The binder covered a largely hydrophobic patch on an HTH merR-type domain-containing protein from Priestia endophytica. Two helical stretches and the loop between them presented methionine, leucine and tyrosine side chains, with a few charged residues along one edge.

Target sequence: MSKNYTMKELVEQYNVSEDTLRYYEKIELLPPVDRKANGHRVYKEVHKETLKMIKCLKKTGMSLQQYLQALNVQLTENELHELDHIFDQNNG

The starting design was a minibinder of 91 residues: PSKPDQILAIIAKKVKVILNGEYSDEKMEKTLAEIDKVAGKDENAKDVATILKVPLKTLAAKAKKSKDKAKVRAILQNLVNFAKEVVKRFN

Modelled complex:
Amino acid sequence: MSKNYTMKELVEQYNVSEDTLRYYEKIELLPPVDRKANGHRVYKEVHKETLKMIKCLKKTGMSLQQYLQALNVQLTENELHELDHIFDQNNG
Amino acid sequence: PSKPDQILAIIAKKVKVILNGEYSDEKMEKTLAEIDKVAGKDENAKDVATILKVPLKTLAAKAKKSKDKAKVRAILQNLVNFAKEVVKRFN
């Protein structure tokens, strides 16, 4: 049985903003996020694994663009700048 | 070879297997377990494993669904190139 997590739990656990989580979902950095009937997001273990991976990747000094390129995801130049800004704000 | 280099070798070997059309969820789980076993308690190797297991699972699933073998090859080559860069940062 998989465990469900709220947005606030991930914000606190991984020190990321709600806007960052929404953005990661939009650019497909996070796997698809389910919704409850009331519209609230339901995060699963795979989303935690992805956030943990992002935190470890930050230690390398590599950009999230390098990771997204490996996934064959293309972002506009504005999206890349915004992503780099968000990524740097997450301490680390 | 270092533990990060051993993990890279496991990933490269798995990529070759997938390119030859051989994929199953069971075999993927064995590969992920092998990566964790090699990493053991080494902090750098554990970080490498954490970074690389997510894209390995994601791209292998994408490759399984695709009928375009040239696209699959490009995607998996990008994974190997990304993995090389990650390992370089931890060696």
């Amino acid at each position: 049985m998989s465990k469900n997590y709220t947005m606030k739990e991930l914000v606190e656990q991984y020190n990321v903003s709600e806007d960052t989580l929404r953005y990661y979902e939009k650019i497909e950095l996070l796997p698809p996020v389910d919704r409850k009937a009331n519209g609230h997001r339901v995060y699963k273990e795979v989303h935690k694994e992805t956030l943990k991976m992002i935190k470890c990747l930050k230690k390398t000094g590599m950009s999230l663009q390098q990771y997204l390129q490996a996934l064959n995801v293309q972002l506009t130049e504005n999206e890349l700048h915004e992503l780099d800004h968000i990524f740097d704000q997450n301490n680390g | 070879p270092s533990k990060p280099d051993q993990i890279l070798a496991i990933i490269a070997k798995k990529v070759k297997v997938i390119l030859n059309g051989e994929y199953s969820d069971e075999k993927m789980e064995k590969t992920l377990a092998e990566i964790d076993k090699v990493a053991g308690k080494d902090e750098n190797a554990k970080d490498v494993a954490t970074i690389l297991k997510v894209p390995l699972k994601t791209l292998a699933a994408k490759a399984k669904k695709s009928k375009d073998k040239a696209k699959v090859r490009a995607i998996l080559q990008n994974l190997v190139n990304f993995a090389k860069e990650v390992v370089k940062r931890f060696n």

All structures and binding effects described here came from calculation rather than experiment.

The binder's third helix ran across the target from K59 past C56 and M53 to Y67 and L71, while its fourth covered target T60, M62 and the stretch from Q66 to A70. Each variant was built on the baseline, the best design up to that point. Swaps came in groups, so an outcome belonged to the whole group.

The first variant was T50I/F82L. Binder T50 had rested on target K52 and C56, and binder F82 had spread across target L57, M62, Q66, Y67 and A70. Computed binding went down. The isoleucine added target M53, but the leucine held only M62 and Y67, suggesting that it covered this broad surface less well than a flat ring.

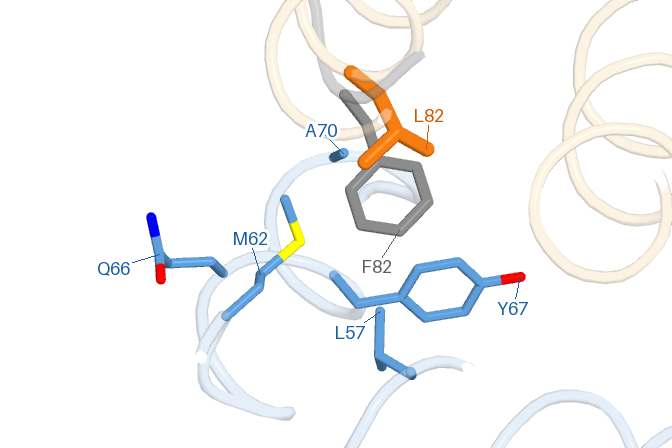
F82L beside target L57, M62, Q66, Y67 and A70, with the old side chain gray, the new one orange and target residues blue. Throughout, dashed lines are the polar contacts of just the one model drawn; a bond that most other predictions lack is treated as absent in the text.

P55M/L59F changed two third-helix residues of the starting design, which had touched target Y67 and L71 respectively. The calculation favored the pair, and it became the baseline. The methionine stayed on target Y67, while the phenylalanine reached Y67, A70 and L71. The ring probably buried more hydrophobic surface, and replacing proline, which cannot donate a backbone hydrogen bond, may have steadied the helix.

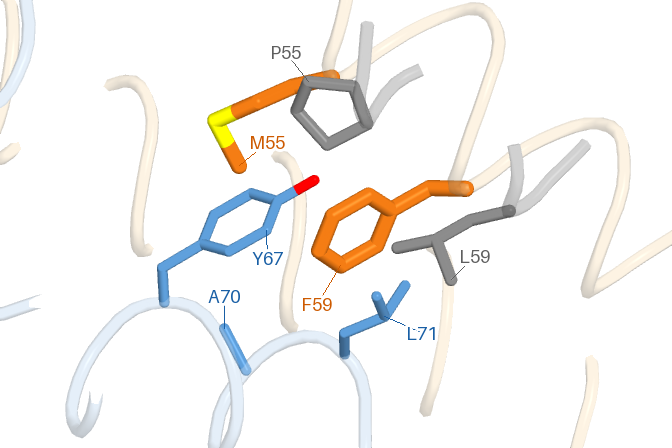
P55M and L59F with target Y67, A70 and L71.

Near the end of the fourth helix, E85L/F90T replaced a glutamate lying against target M62 and a phenylalanine against target T60. The swaps were predicted to be harmless but brought no gain, and were not kept. Leucine still met target M62, threonine only grazed T60, and binder R89 gained a hydrogen bond to the backbone of target G61. The terminal ring seemed dispensable, although small gains and losses could have cancelled.

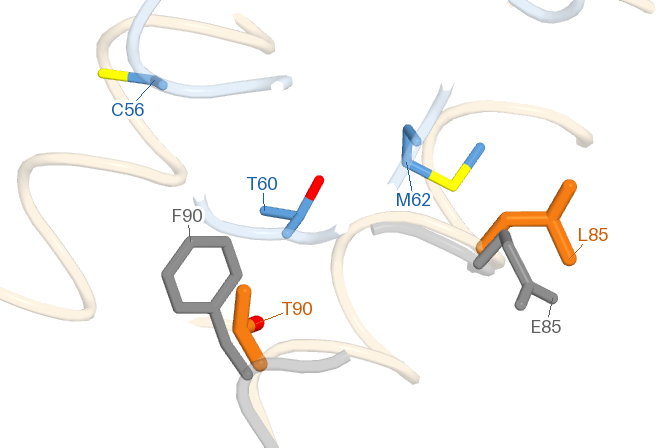
E85L and F90T near target C56, T60 and M62.

In F59I/K62V, the old phenylalanine had covered target Y67, A70 and L71, and the old lysine had leaned on L71 and hydrogen-bonded to its backbone. This variant was disfavored by the calculation. Neither new residue kept a lasting contact with the target. Both branch close to the backbone, and in this design they apparently lacked the reach to hold that end of the patch.

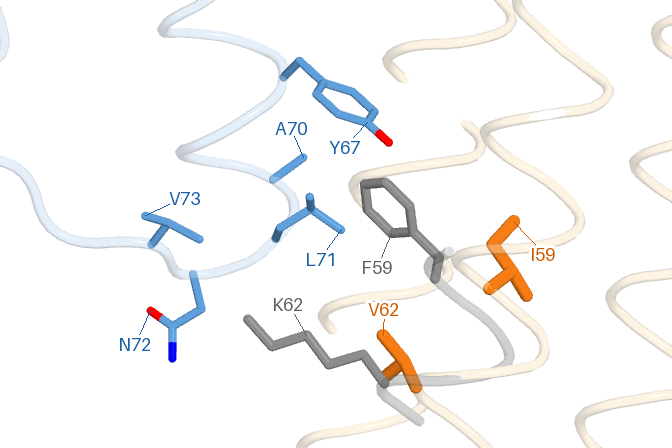
F59I and K62V facing target Y67, A70, L71 and N72.

D47H/F82Y altered the aspartate that had touched target C56 and formed a salt bridge with target K59, along with the broadly packed ring of binder F82. The predicted effect was harmful. Histidine made a hydrogen bond to target K59 in place of the salt bridge, and tyrosine kept the ring's partners except A70. Losing the charge pair or fitting a hydroxyl into a mostly nonpolar site could each have carried a cost.

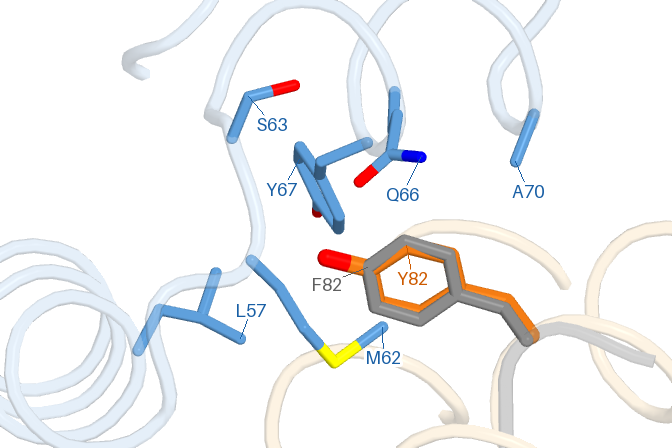
F82Y among target L57, M62, Q66, Y67 and A70.

I51L/M55F/K57R/K62V lay entirely in the third helix. Binder I51 had sat on target M53 and C56, and binder M55 on target Y67. Binder K57 had formed a salt bridge with target E49, and binder K62 had held target L71. Computed binding fell sharply. The binder could not be placed reliably on the target, so there were no new contacts to explain the loss.

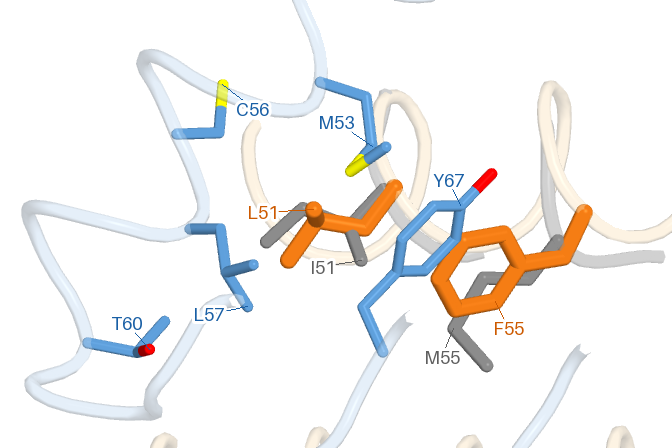
I51L and M55F with target M53, C56, L57 and Y67.

Next came D47N/T50V/V54F/F90S. The binder's aspartate had paired with target K59, its threonine had met target K52 and C56, its valine target E49 and M53, and its phenylalanine target T60. Computed binding went up, and these swaps joined P55M/L59F in the baseline. Asparagine gave up the salt bridge but stayed against target K59 and hydrogen-bonded to the backbone of C56. Binder V50 kept the threonine's partners, binder F54 extended to target T50, and the serine hardly reached target T60. Elsewhere, binder V86 and R89 gained contacts around the target's loop, while binder I51, T58 and F59 gave up some packing. Fuller hydrophobic coverage and the new hydrogen bonding plausibly outweighed the losses.

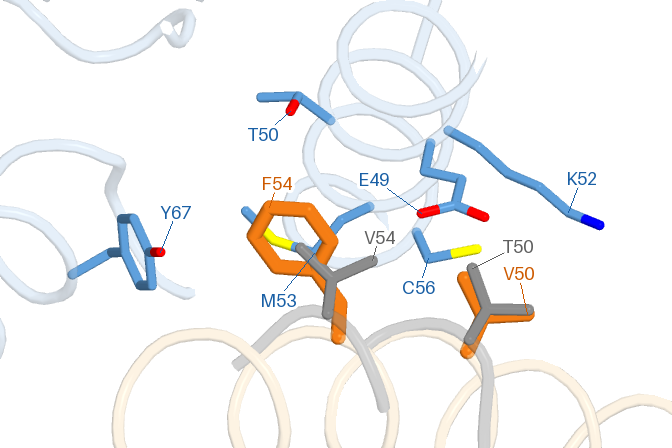
Binder swaps V54F and T50V against target E49, T50, K52, M53 and C56.

N47L/F54I/F59R/R89S replaced the binder's hydrogen bond donors to the backbone of target C56 and G61, its ring on target E49, T50 and M53, and its ring on target A70 and L71. The calculation strongly disfavored the combination. No trustworthy bound arrangement emerged, so the cause remained open, though removing both rings and placing a charge beside nonpolar residues were reasonable suspects.

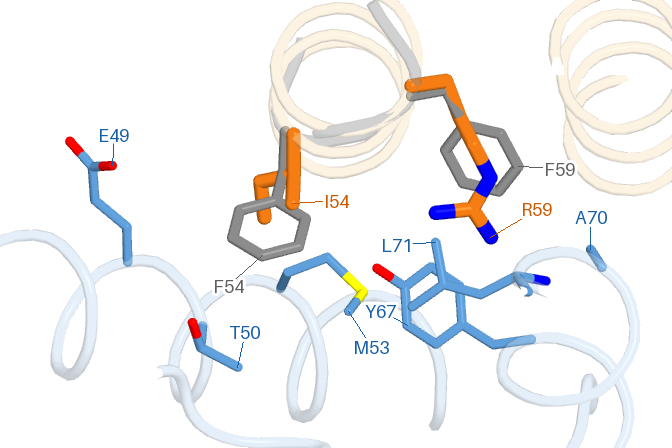
F54I and F59R, laid onto the earlier design's pose, near target E49, T50, M53, A70 and L71.

With V50L/F82Y, the residues exchanged were the valine on target K52 and C56 and the phenylalanine lying among target L57, M62 and Y67. Together the swaps were predicted to be harmful. Leucine added target M53 and tyrosine retained all of the ring's partners, although binder V86 left target M62. The contacts did not clearly explain the decline; the larger side chains may have fitted less comfortably.

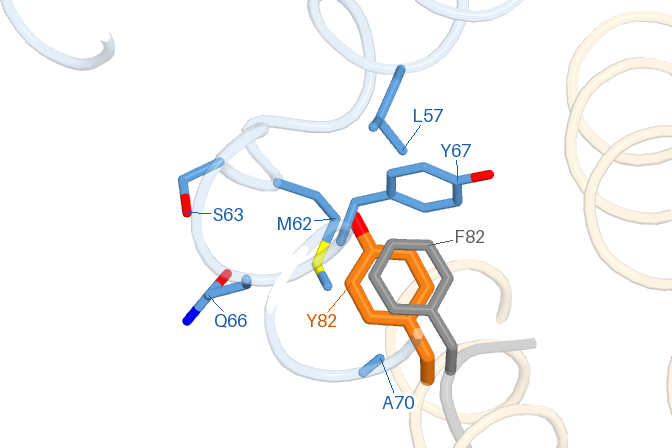
F82Y with target L57, M62, S63, Q66, Y67 and A70.

V50L/I51V/F59H/F82G involved both contact helices. Binder V50 and I51 had between them covered target K52, C56 and L57, binder F59 had lain on target A70 and L71, and binder F82 on the neighboring surface around target M62. A large drop in computed binding followed. The model gave no dependable placement. Glycine removes the side chain and tends to destabilize helices, which may have compounded the trimming of binder I51 and the more polar ring at position 59.

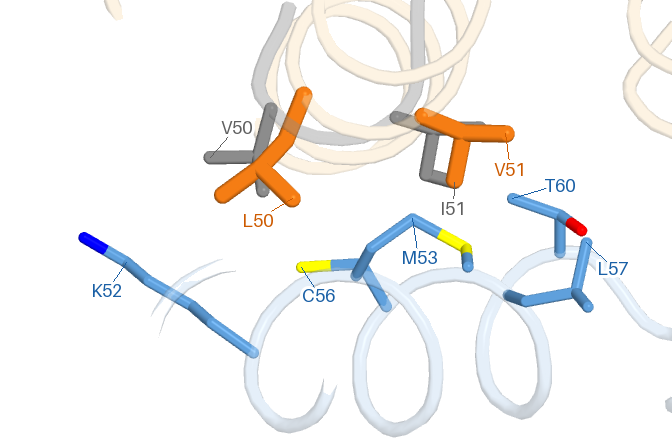
V50L and I51V beside target K52, M53, C56 and L57.

N47D/F59L/K62E/F82L changed the binder residues that had hydrogen-bonded to the backbone of target C56 and L71, plus the two rings that had shared target A70. It was predicted to be very harmful. Aspartate restored the salt bridge with target K59, but binder L59 and E62 made no consistent contact, and binder L82 missed target L57. A charged glutamate cannot donate a hydrogen bond as lysine does, and the recovered salt bridge apparently could not offset the lost bonds and thinner packing.

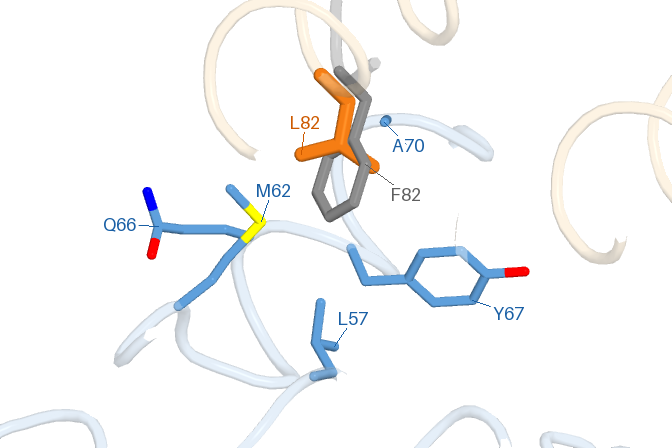
F82L among target L57, M62, Q66, Y67 and A70.

Before I51S/R89K, the isoleucine had nestled against target C56 and L57, while the arginine had lain along target T60 and M62 and bonded to the backbone of G61. Computed binding declined. Serine hydrogen-bonded to the backbone of target L57, lysine touched G61 and M62 without a hydrogen bond, and binder N47 lost its bond to target C56. The new polar contact was probably poor compensation for the packing and bonds surrendered.

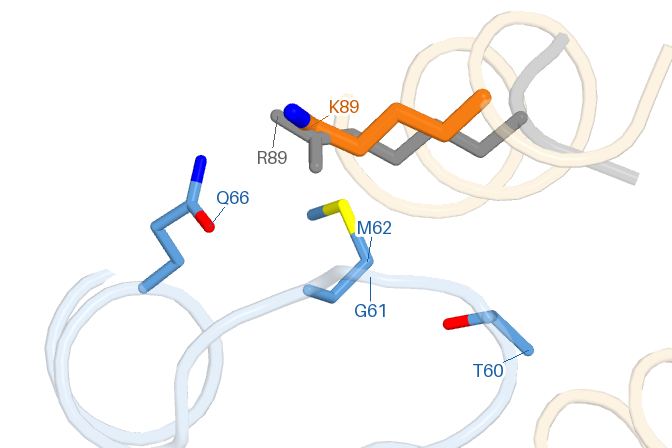
R89K near target T60, G61, M62 and Q66.

F54M/K62L exchanged the ring over target E49, T50 and M53 and the lysine bonded to the backbone of target L71. The calculation disfavored this variant. Methionine kept target T50 and M53 but not E49, and leucine only brushed L71. A flexible chain may have covered the site less fully than the ring, and the leucine side chain had no hydrogen bond to offer.

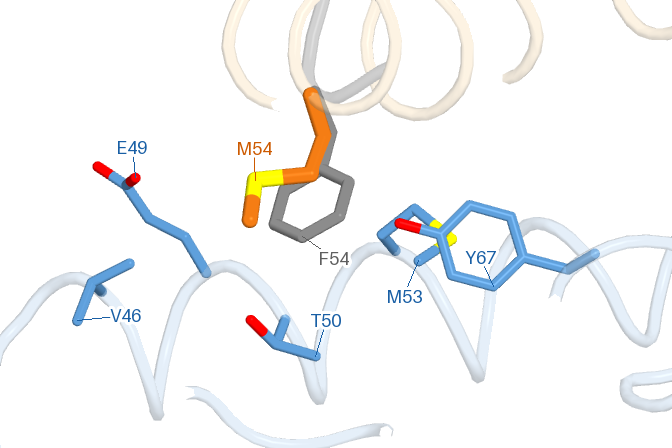
F54M with target E49, T50, M53 and Y67.

In F59L/F82Y, the first ring had rested on target A70 and L71, and the second had stretched from target L57 and M62 to A70. Computed binding went down. The binder shifted on the target: leucine had no stable partner, tyrosine left target A70 and hydrogen-bonded to the backbone of S63, and binder K62 lost its bond to target L71. The hydroxyl's new bond seemingly did not repay the looser hold at that end.

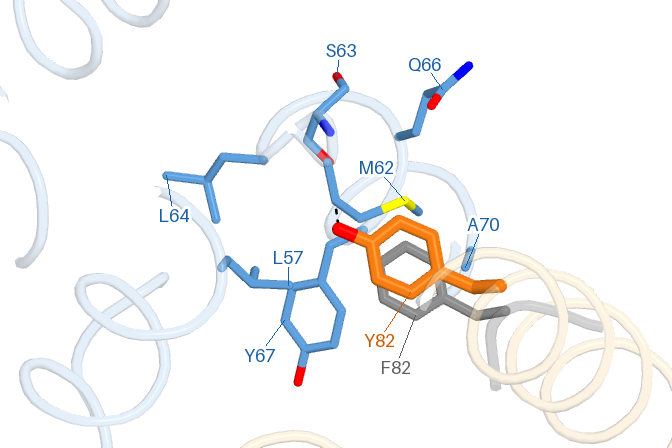
F82Y beside target L57, M62, S63, Q66 and Y67.

F54Y/F59I replaced the third helix's two rings, one on target E49, T50 and M53, the other on A70 and L71. Computed binding stayed about level, and the baseline was retained. Tyrosine kept the old partners, added target Y67 and hydrogen-bonded to target T50. Isoleucine touched only target L71, against which binder M55, T58 and K62 now also packed. These gains may have balanced the loss of the ring at binder position 59.

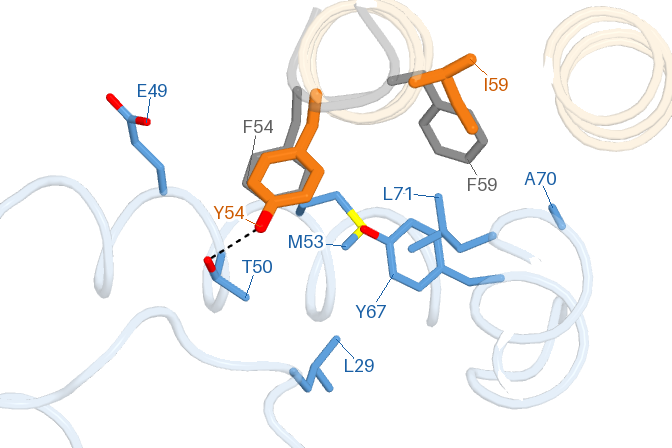
F54Y and F59I with target E49, T50, M53, Y67, A70 and L71.

N47R/V50P/F54A/M55Q ran along the third helix, where the old residues had together covered target E49, T50, K52, M53, C56, K59 and Y67. The set was heavily disfavored by the calculation. Its position on the target was too uncertain for contacts to be read. Proline could have disrupted the helix, while alanine and glutamine would have offered less hydrophobic surface.

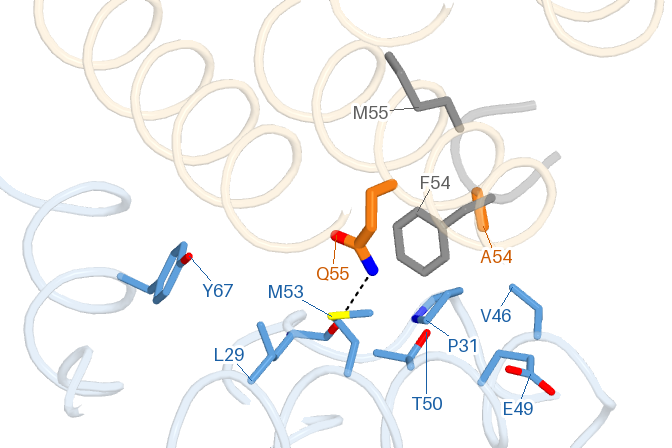
F54A and M55Q near target E49, T50, M53 and Y67.

N47E/M55W/N78L/F82W replaced the asparagines bonded to the backbone of target C56 and A70, the methionine on target Y67, and the ring reaching target L57 and M62. Computed binding dropped steeply. In a shifted arrangement, glutamate formed a salt bridge with target K59, binder W55 spread over target M53, L57 and Y67, and binder W82 lost target L57. Leucine still touched target A70, but both backbone hydrogen bonds were gone. The bulky tryptophans may have pushed the binder out of its earlier fit.

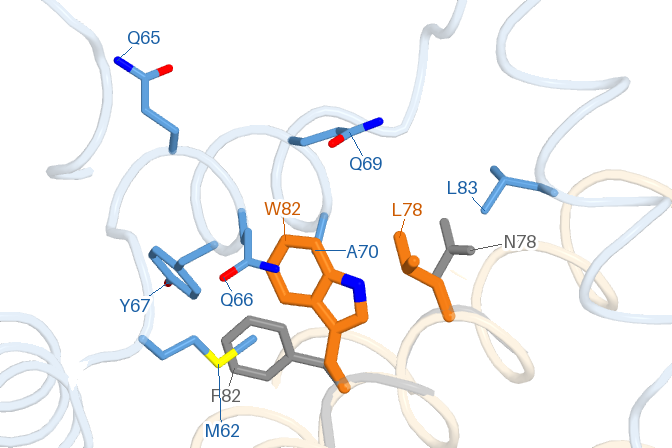
F82W and N78L, with the old binder laid onto the new pose, beside target M62, Q66, Y67 and A70.

The best design overall carried D47N/T50V/V54F/P55M/L59F/F90S. Its predicted binding was far better than that of the starting design, and its interface was modelled with confidence.

Final sequence: PSKPDQILAIIAKKVKVILNGEYSDEKMEKTLAEIDKVAGKDENAKNVAVILKFMLKTFAAKAKKSKDKAKVRAILQNLVNFAKEVVKRSN

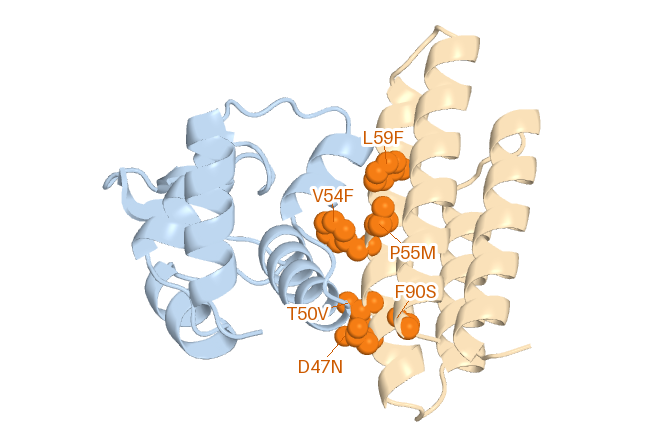
The whole final complex, with the target pale blue, the binder pale orange and side chains that differ from the start as orange spheres.

Taken together, and with no swap tested alone, the predictions favored a hydrophobic binder face built around three rings: F54 over target E49, T50 and M53, F59 over target A70 and L71, and F82 among target L57, M62, Q66, Y67 and A70. Every variant that replaced binder F82 fared worse, whether the newcomer was smaller, larger or more polar, whereas tyrosine at 54 with isoleucine at 59 was tolerated. Moderately sized nonpolar side chains completed the face, with binder V50 and I51 around target C56 and binder M55 on target Y67.

At the rim, the favored design used side chains that donate hydrogen bonds to the target's backbone: binder N47, K62, N78 and R89 reached target C56, L71, A70 and G61 respectively. Binder K57 paired with target E49, but a salt bridge to target K59 was not required, and neither was a ring at binder position 90. The predictions argued against combinations that stripped away those donors, made the central side chains small or polar, crowded in tryptophans, or put proline or glycine into the contact helices.